A nanobody on an acidic loop: interface edits against a DUF3874 domain

One glutamate stands out on this target: it closes a run of three acidic residues in an exposed loop, just before the chain turns into a greasy strand. A binder here must answer negative charge and bare hydrophobic surface side by side. The target is a DUF3874 domain-containing protein from Paraprevotella, and the binder is a nanobody, a single antibody domain that makes contact mainly through three loops, CDR1, CDR2 and CDR3. Nothing below was measured: the structures are computed, and the effect of each sequence change is inferred from how a structure prediction model rates the interface.

Target: CPAEEAFARHFRAARPDEEALSVSLPELIALLRKRQPGTLTSIGMQEFSRALVAAGVERRHTEKGNRYQIVPLKTSNSYNQHFCKKS
Starting nanobody: EVQLVESGGGLVQAGGFLRLSCELRGSISNILSMAWFRQAPGKEREFVAGMVLETSYAEFVKGRFTISRDNAKSTVYLQMSSLKPEDTAIYFCARKKELDVGPFRPEDLYWGRGTQVTVSS

Backbone model:
Amino acid sequence: CPAEEAFARHFRAARPDEEALSVSLPELIALLRKRQPGTLTSIGMQEFSRALVAAGVERRHTEKGNRYQIVPLKTSNSYNQHFCKKS
Amino acid sequence: EVQLVESGGGLVQAGGFLRLSCELRGSISNILSMAWFRQAPGKEREFVAGMVLETSYAEFVKGRFTISRDNAKSTVYLQMSSLKPEDTAIYFCARKKELDVGPFRPEDLYWGRGTQVTVSS
Repeated sequence: CPAEEAFARHFRAARPDEEALSVSLPELIALLRKRQPGTLTSIGMQEFSRALVAAGVERRHTEKGNRYQIVPLKTSNSYNQHFCKKS
Repeated sequence: EVQLVESGGGLVQAGGFLRLSCELRGSISNILSMAWFRQAPGKEREFVAGMVLETSYAEFVKGRFTISRDNAKSTVYLQMSSLKPEDTAIYFCARKKELDVGPFRPEDLYWGRGTQVTVSS
């Protein structure tokens, strides 16, 4: 829940035809910590990965590891307020 | 496939202003990872400004240039002010081949054809 909440405050899953940033988990954690200092201090990588995929984030398997397809909220703000509240 | 079309270059006096535009054509719905580079005669192509999640600027810019975007027009801008003769160069718009948050490495970019900026003293 804390990891999902931190993610949803700043990013969302990409839509099917939408170009997205492709990030690793360490990169995403760094982005979240920069935007919300002190967050994600105690979450496991596998737990976070499962939470992202469950929230609809596409995970791509690459030769350099798993990469997650995300969009910053500034690009599509109208969606994400409801995503966190109801489900 | 993404196509990058720069415009807005020209001749301007020192201290002047220019706004460069880079239109993204193709199957692009968002502008997430874009940069401007420049290349003066006899010099290497160098980073000027970039935008992934936040804007970043080369040190020589010193607040004189601003990168921005208009997603509705699929366009990225470089607003240049306080122009100096040393800013004379061909300016290139660039987009990452992989839309990631890493640095803008030339080998990892799609390039536009460039637009000439000439600043007279």

Residues are numbered sequentially along each chain as shown, not by an antibody scheme. The distinctive glutamate is target Glu19, which follows Asp17 and Glu18. In the starting model, Arg95 of the binder's CDR3 forms a salt bridge with it. Nearby, binder Leu32, Leu53, Leu99 and Val101 cover target hydrophobics including Leu21 and Pro72, while binder Glu54 pairs with target Lys34. Each design below is built on the best design so far and compared with it.

The first design changes serine 29 to histidine in CDR1 and leucine 99 to tyrosine in CDR3. Predicted affinity falls, and the starting design stays the best. Ser29 only grazed the target's acidic loop, but Leu99 lay against Glu19 and Ala20 and paired backbone to backbone with Ser22. The model no longer places the binder reliably, so the new contacts cannot be read. Tyrosine's extra bulk may suit leucine's place poorly, though the two edits are not separated.

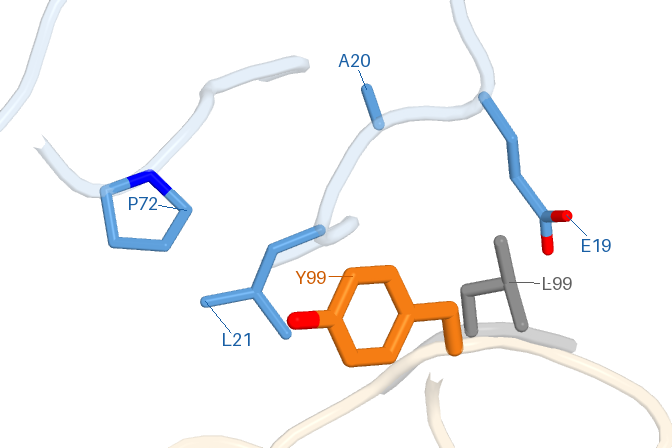
Leucine 99 to tyrosine, with target Glu19, Ala20, Leu21 and Pro72; the old side chain is gray, the new one orange and the target blue. These views use one predicted model apiece and draw its polar contacts as dashes; the text counts only contacts that most of the models share.

The next design makes one edit, serine 29 to isoleucine. Predicted affinity holds level, so the edit is not carried forward. Ser29 made only slight contact with target Asp17, Glu18 and Glu19; Ile29 rests more firmly on Glu18. A greasy side chain probably gains little from a charged neighbor.

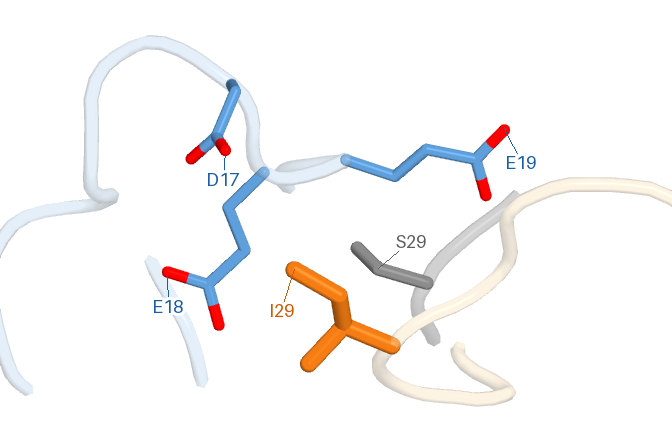
Serine 29 to isoleucine, beside target Asp17, Glu18 and Glu19.

Leucine 53 to valine, in CDR2, is now combined with aspartate 100 to valine, in CDR3. Predicted affinity is essentially unchanged, and the best design so far stands. Leu53 touched target Phe11, Leu21, Leu31 and Pro72; the shorter valine keeps only Phe11 and Leu31. Position 100 has the same slight contacts with Leu21, Ser22 and Arg67 before and after. Valine is still hydrophobic, which may be why the smaller footprint is tolerated.

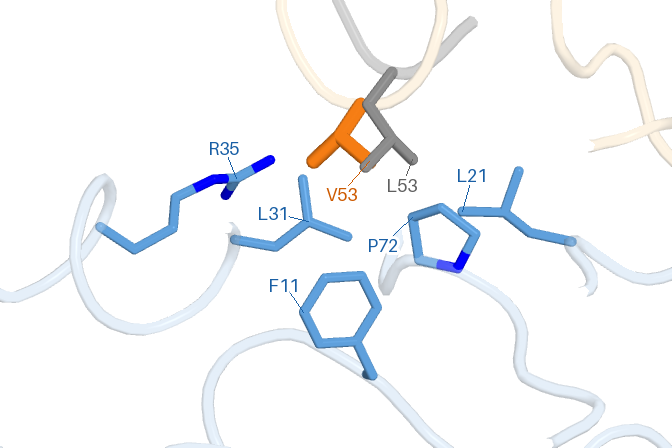
Leucine 53 to valine, with target Phe11, Leu21, Leu31, Arg35 and Pro72.

In CDR1, leucine 32 becomes phenylalanine and serine 33 becomes tyrosine. Predicted affinity falls, and neither edit is kept. Leu32 had covered target Ala20, Leu21 and Pro72, while Ser33 made a light contact with Leu21. The binder's placement is now uncertain. Two larger aromatic rings side by side may be more than this spot can hold, but the pair cannot be untangled.

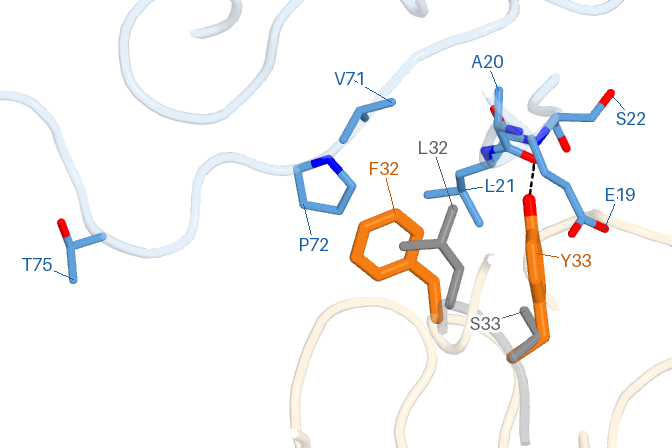
Leucine 32 to phenylalanine and serine 33 to tyrosine, with target Glu19, Ala20, Leu21, Ser22, Val71, Pro72 and Thr75.

Three CDR3 edits come next: leucine 99 to asparagine, aspartate 100 to glycine and arginine 105 to lysine. Predicted affinity stays about where it was, and the best design so far is retained. Asn99 swaps leucine's contacts with Glu19 and Ala20 for contact with Leu21 and a side-chain hydrogen bond to the backbone of Ala20, and it keeps the backbone pairing with Ser22. Gly100 still grazes Leu21 and Ser22, and position 105 has no steady target contact either way. The binder shifts, and Leu32 loses Leu21. Asparagine's polar group perhaps offsets the lost greasy contact.

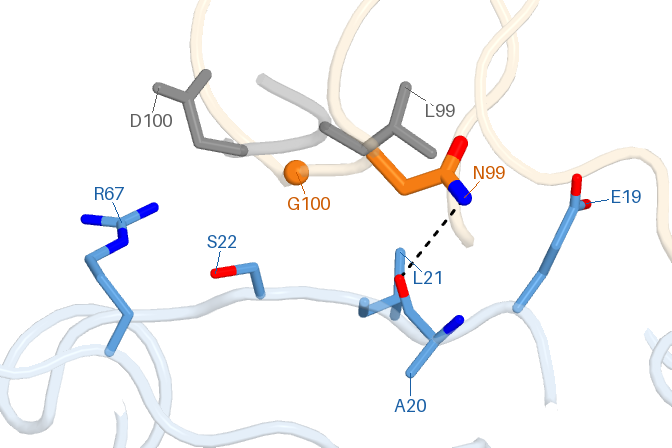
Leucine 99 to asparagine and aspartate 100 to glycine, with target Glu19, Ala20, Leu21, Ser22 and Arg67.

Isoleucine 28 to leucine and serine 33 to arginine both fall in CDR1. Together they lower predicted affinity, so the best design so far does not change. Ile28 had only brushed target Glu19 and Ser33 only Leu21, and the new placement is too uncertain to interpret. The old contacts are too slight to explain the fall.

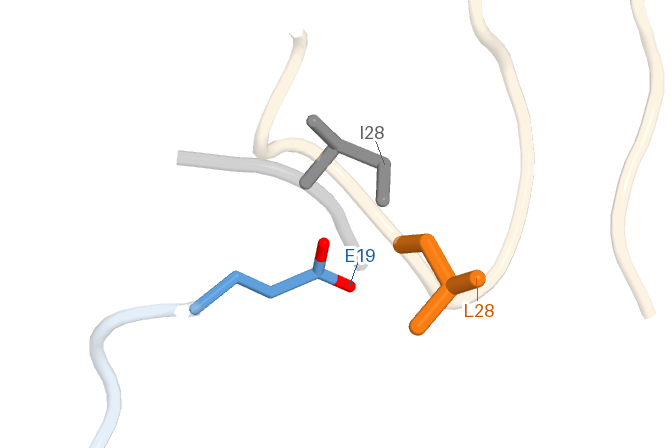
Isoleucine 28 to leucine near target Glu19, with the variant laid onto the earlier design's pose.

Proline 103 to glycine and arginine 105 to tyrosine alter the far part of CDR3. Predicted affinity falls, and both edits are dropped. Neither original residue held a steady contact with the target, and the model gives no dependable placement for the variant. The contacts therefore offer no explanation.

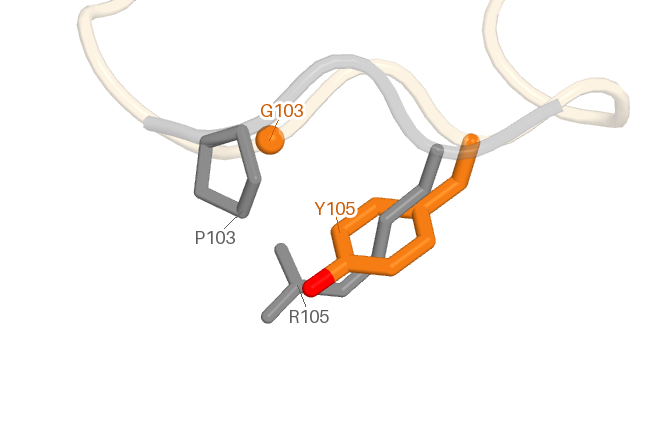
Proline 103 to glycine and arginine 105 to tyrosine, with no target residue close enough to be drawn.

The following design pairs leucine 53 to tyrosine with arginine 95 to aspartate. Its predicted affinity is lower, and the best design so far remains in place. Leu53 had covered Phe11, Leu21, Leu31 and Pro72, and Arg95 had held Glu19 by a salt bridge. The variant's position is unreliable. Aspartate would set negative charge against negative charge at Glu19, a likely contributor, although the tyrosine changed at the same time.

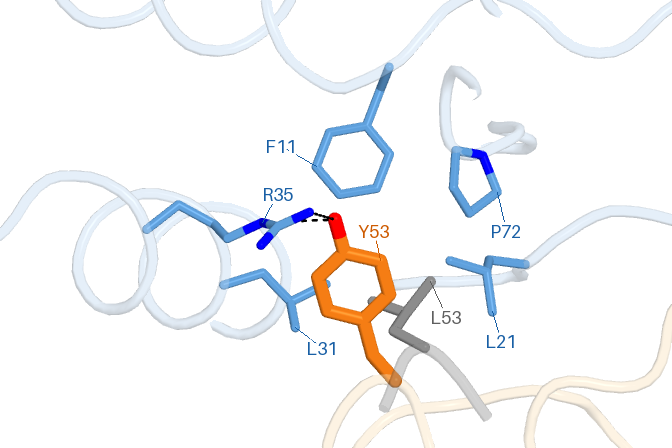
Leucine 53 to tyrosine, with target Phe11, Leu21, Leu31, Arg35 and Pro72.

Leucine 53 to arginine is tried with leucine 99 to valine. Predicted affinity drops, leaving the best design so far as it was. Both leucines had contacted the target, Leu53 across its hydrophobic patch and Leu99 at Glu19, Ala20 and Ser22. No trustworthy arrangement replaces them. A charged arginine is probably a poor match for Phe11, Leu21 and Leu31, but the valine may share the blame.

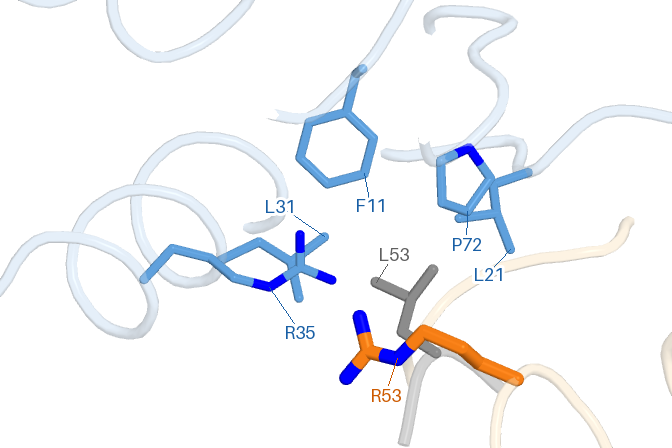
Leucine 53 to arginine, with target Phe11, Leu21, Leu31, Arg35 and Pro72.

Leucine 99 to asparagine returns, now with proline 103 to glycine and arginine 105 to lysine. Predicted affinity neither rises nor falls appreciably, and nothing is carried forward. Asn99 contacts Glu19 and Leu21, hydrogen-bonds to Glu19 and to the backbone of Ala20, and keeps its backbone pairing with Ser22. Positions 103 and 105 still lack steady contacts; the binder shifts and Leu32 gains Glu19. Asparagine again seems able to trade greasy contact for polar contact. Glycine 103 is tolerated in this setting, which casts some suspicion on tyrosine 105 in the earlier pair.

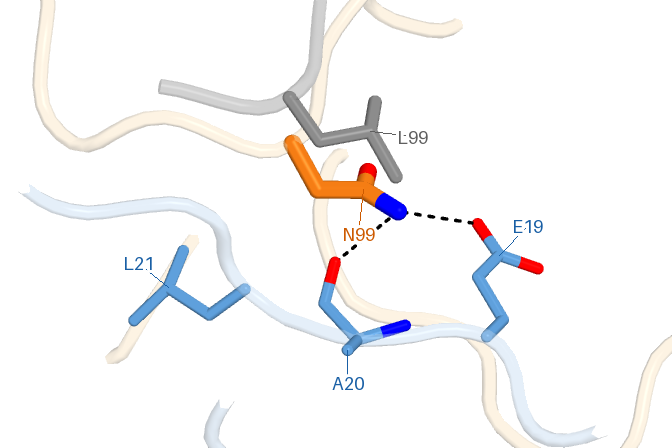
Leucine 99 to asparagine, with target Glu19, Ala20 and Leu21.

Leucine 32 to methionine and leucine 53 to glutamine change two residues that face the hydrophobic surface. Predicted affinity falls, and the best design so far keeps both leucines. Leu32 had met Ala20, Leu21 and Pro72; Leu53 had met Phe11, Leu21, Leu31 and Pro72. The model cannot settle the variant. Glutamine's polarity is a plausible handicap against that greasy surface, though methionine's part is unknown.

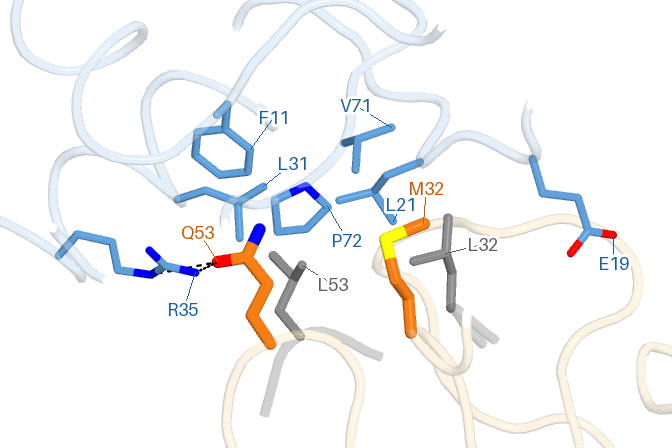
Leucine 53 to glutamine and leucine 32 to methionine, with target Phe11, Glu19, Leu21, Leu31, Arg35, Val71 and Pro72.

Valine 52 to isoleucine, in CDR2, joins arginine 95 to serine, in CDR3. Predicted affinity goes down, and neither edit is adopted. Val52 had just reached Leu21, whereas Arg95 had carried the salt bridge to Glu19. The resulting placement is not clear. Serine has no charge to offer the glutamate, which may account for some of the loss.

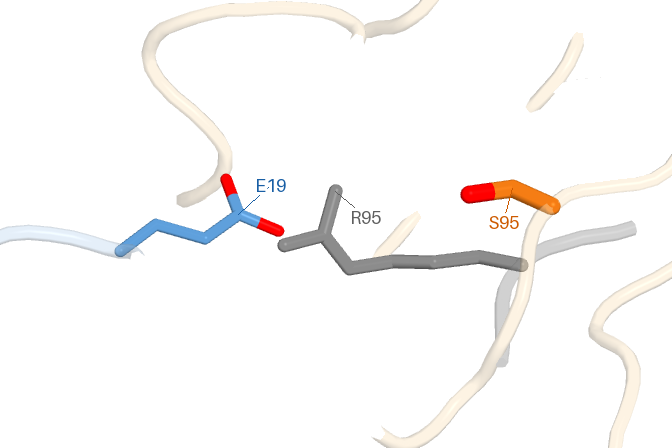
Arginine 95 to serine, beside target Glu19.

Three neighbors in CDR1 change together: isoleucine 28 to valine, serine 29 to asparagine and asparagine 30 to valine. Predicted affinity is much the same, so the best design so far is kept. Val28 still brushes Glu19, and Asn29 still brushes Asp17 and Glu18. Asn30 had hydrogen-bonded to Glu18; Val30 only skims Glu18 and Glu19. That single hydrogen bond apparently contributes little in this context.

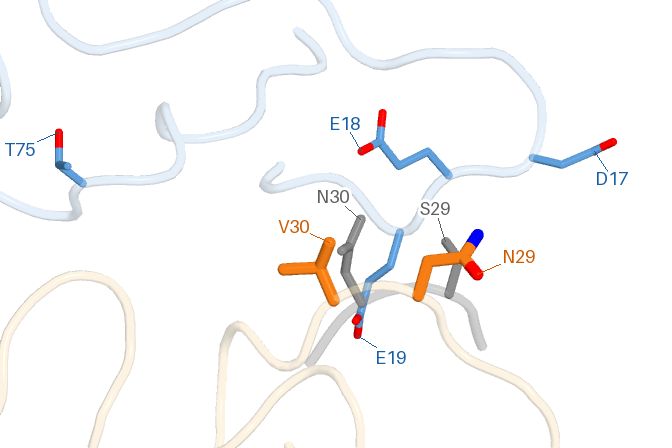
Asparagine 30 to valine and serine 29 to asparagine, with target Asp17, Glu18, Glu19 and Thr75.

Arginine 95 to asparagine and aspartate 100 to proline are both in CDR3. With them, predicted affinity falls, and the best design so far is unaltered. Arg95 had paired with Glu19, while Asp100 made only light contact with Leu21, Ser22 and Arg67. The variant has no well-defined placement. Losing the positive charge opposite Glu19 may matter, but proline's rigidity could also disturb the loop.

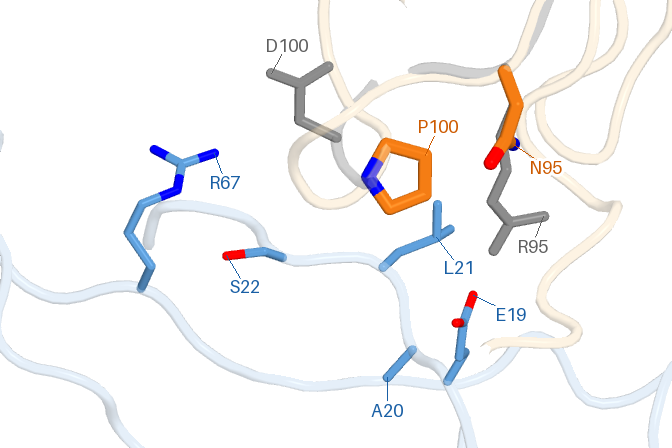
Aspartate 100 to proline and arginine 95 to asparagine, with target Glu19, Ala20, Leu21, Ser22 and Arg67, the variant laid onto the earlier design's pose.

Isoleucine 28 to leucine, serine 29 to histidine and arginine 95 to glycine make up the next design. Predicted affinity declines, and all three are set aside. The two CDR1 residues had touched the acidic loop only lightly; Arg95 had bridged to Glu19. The new contacts are unresolved. Glycine removes the charged side chain altogether, a likely but unproven part of the decline.

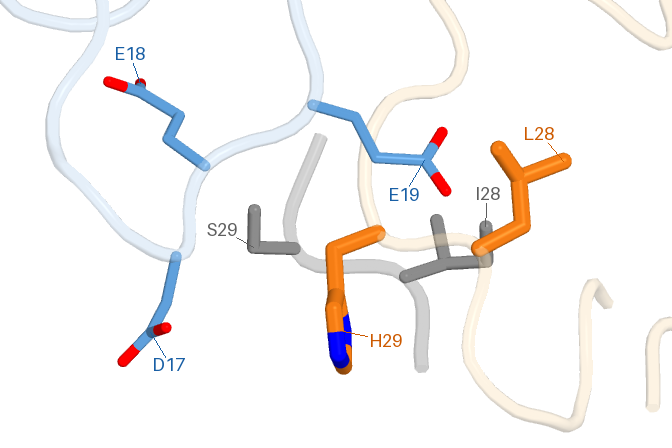
Serine 29 to histidine and isoleucine 28 to leucine, with target Asp17, Glu18 and Glu19, the variant laid onto the earlier design's pose.

Serine 29 to isoleucine is now joined by valine 101 to leucine in CDR3. Predicted affinity rises, and both edits enter the best design so far. Val101 had contacted Val23 and Glu27; Leu101 keeps those and adds Leu21 and Leu31. Ile29 only skims Glu18. Since isoleucine 29 alone made no difference, the gain points to leucine 101, whose larger greasy side chain probably covers more of the hydrophobic surface, though the two may act together.

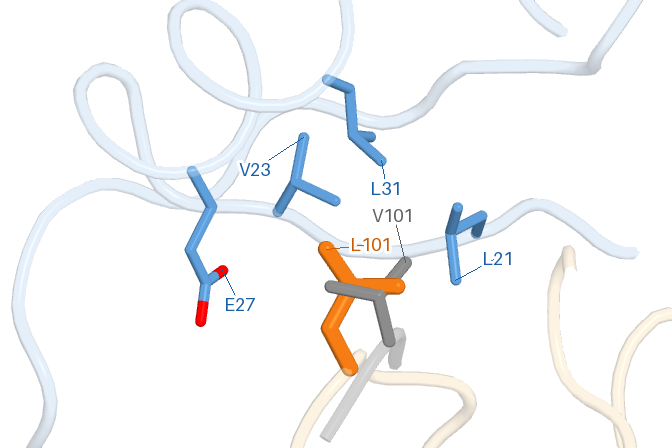
Valine 101 to leucine, with target Leu21, Val23, Glu27 and Leu31.

Arginine 95 to lysine is tested alone. Predicted affinity rises again, and Lys95 is carried forward. The salt bridge to Glu19 survives, since lysine is also positively charged. The binder shifts: Ile29 now touches Asp17 and pairs with it backbone to backbone, and Leu32 makes a backbone hydrogen bond to Glu19 while giving up Leu21. These new contacts in CDR1 may underlie the gain.

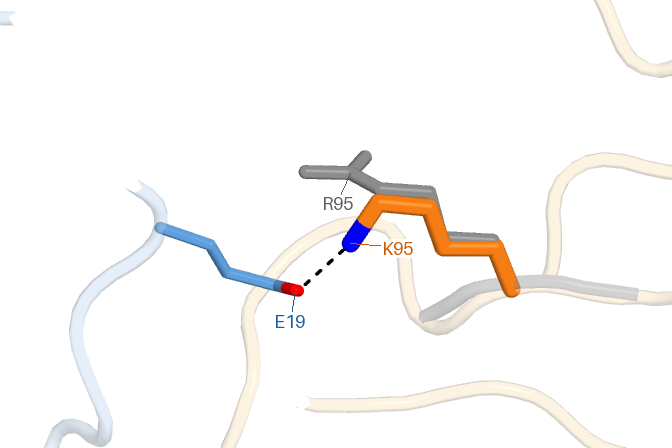
Arginine 95 to lysine, beside target Glu19, with the old binder laid onto the new pose.

Lysine 95 to glutamate is combined with proline 103 to phenylalanine. Predicted affinity falls sharply, and the best design so far retains lysine and proline. Lys95 had bridged to Glu19, while Pro103 had no steady partner. The variant cannot be placed with confidence. Glutamate facing glutamate should repel, a probable cause, but phenylalanine 103 was not tested separately.

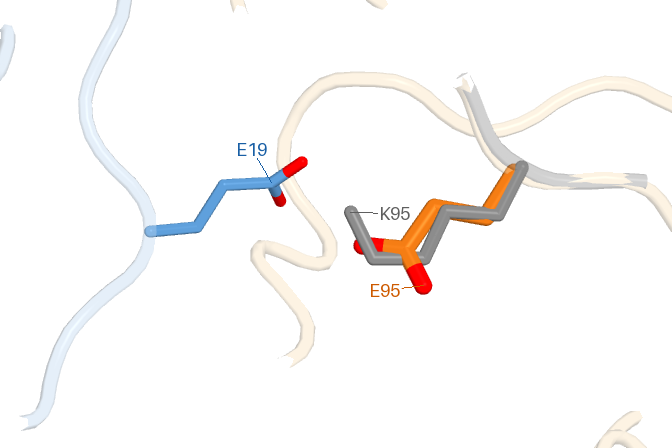
Lysine 95 to glutamate, beside target Glu19, with the variant laid onto the earlier design's pose.

Isoleucine 28 to asparagine and serine 33 to glycine, in CDR1, accompany threonine 55 to glutamate, in CDR2. Predicted affinity rises by a large margin, and all three edits join the best design so far. Ile28 had rested on Glu19; Asn28 touches Asp17, hydrogen-bonds to its backbone and pairs backbone to backbone with Glu19. Ser33 had hydrogen-bonded to Glu19 through both backbone and side chain, and Gly33 has no steady contact. Position 55 has none before or after. As the binder shifts, Ile29 loses Asp17 and Glu18, while Asn30 gains hydrogen bonds with Glu19. Asparagine's polarity may suit this loop better than isoleucine, but the three edits are not separated.

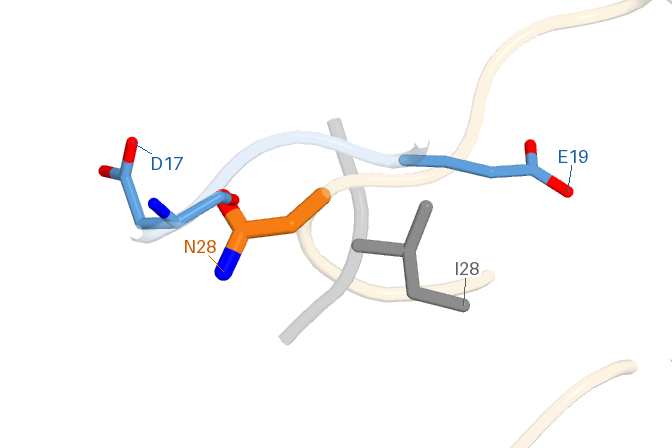
Isoleucine 28 to asparagine, with target Asp17 and Glu19.

The best design overall is this last one, with predicted affinity far above the start. It carries Asn28, Ile29, Gly33, Glu55, Lys95 and Leu101.

Best design: EVQLVESGGGLVQAGGFLRLSCELRGSNINILGMAWFRQAPGKEREFVAGMVLEESYAEFVKGRFTISRDNAKSTVYLQMSSLKPEDTAIYFCAKKKELDLGPFRPEDLYWGRGTQVTVSS

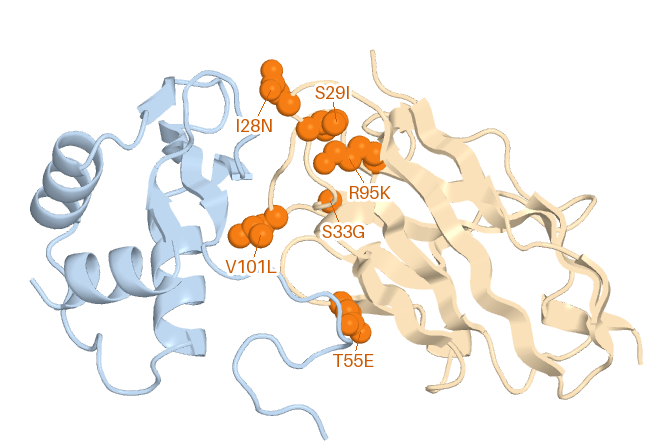
The whole complex, target pale blue and binder pale orange, with the side chains that differ from the start as orange spheres.

Taken together, the predictions favor a binder that treats the site as two surfaces. Opposite Glu19, position 95 wants a positive charge: lysine does better than arginine, and every neutral or acidic replacement accompanies a fall, though always with another edit. Against Phe11, Leu21, Leu31 and Pro72, position 53 wants a hydrophobic side chain; valine is tolerated, while tyrosine, arginine and glutamine all appear in weaker designs. Position 101 favors leucine, which spans Leu21, Val23, Glu27 and Leu31. Position 99 accepts leucine or asparagine, both pairing with the backbone of Ser22, while tyrosine and valine appear only in designs that fall. Leucine is the safe choice at position 32, and Glu54, never varied, keeps its salt bridge to Lys34. Along the acidic loop, asparagine at 28 and 30 supplies polar contacts in the best design, although its separate worth is untested. What to avoid most is negative charge facing Glu19; polar or charged groups on the greasy patch are the next risk.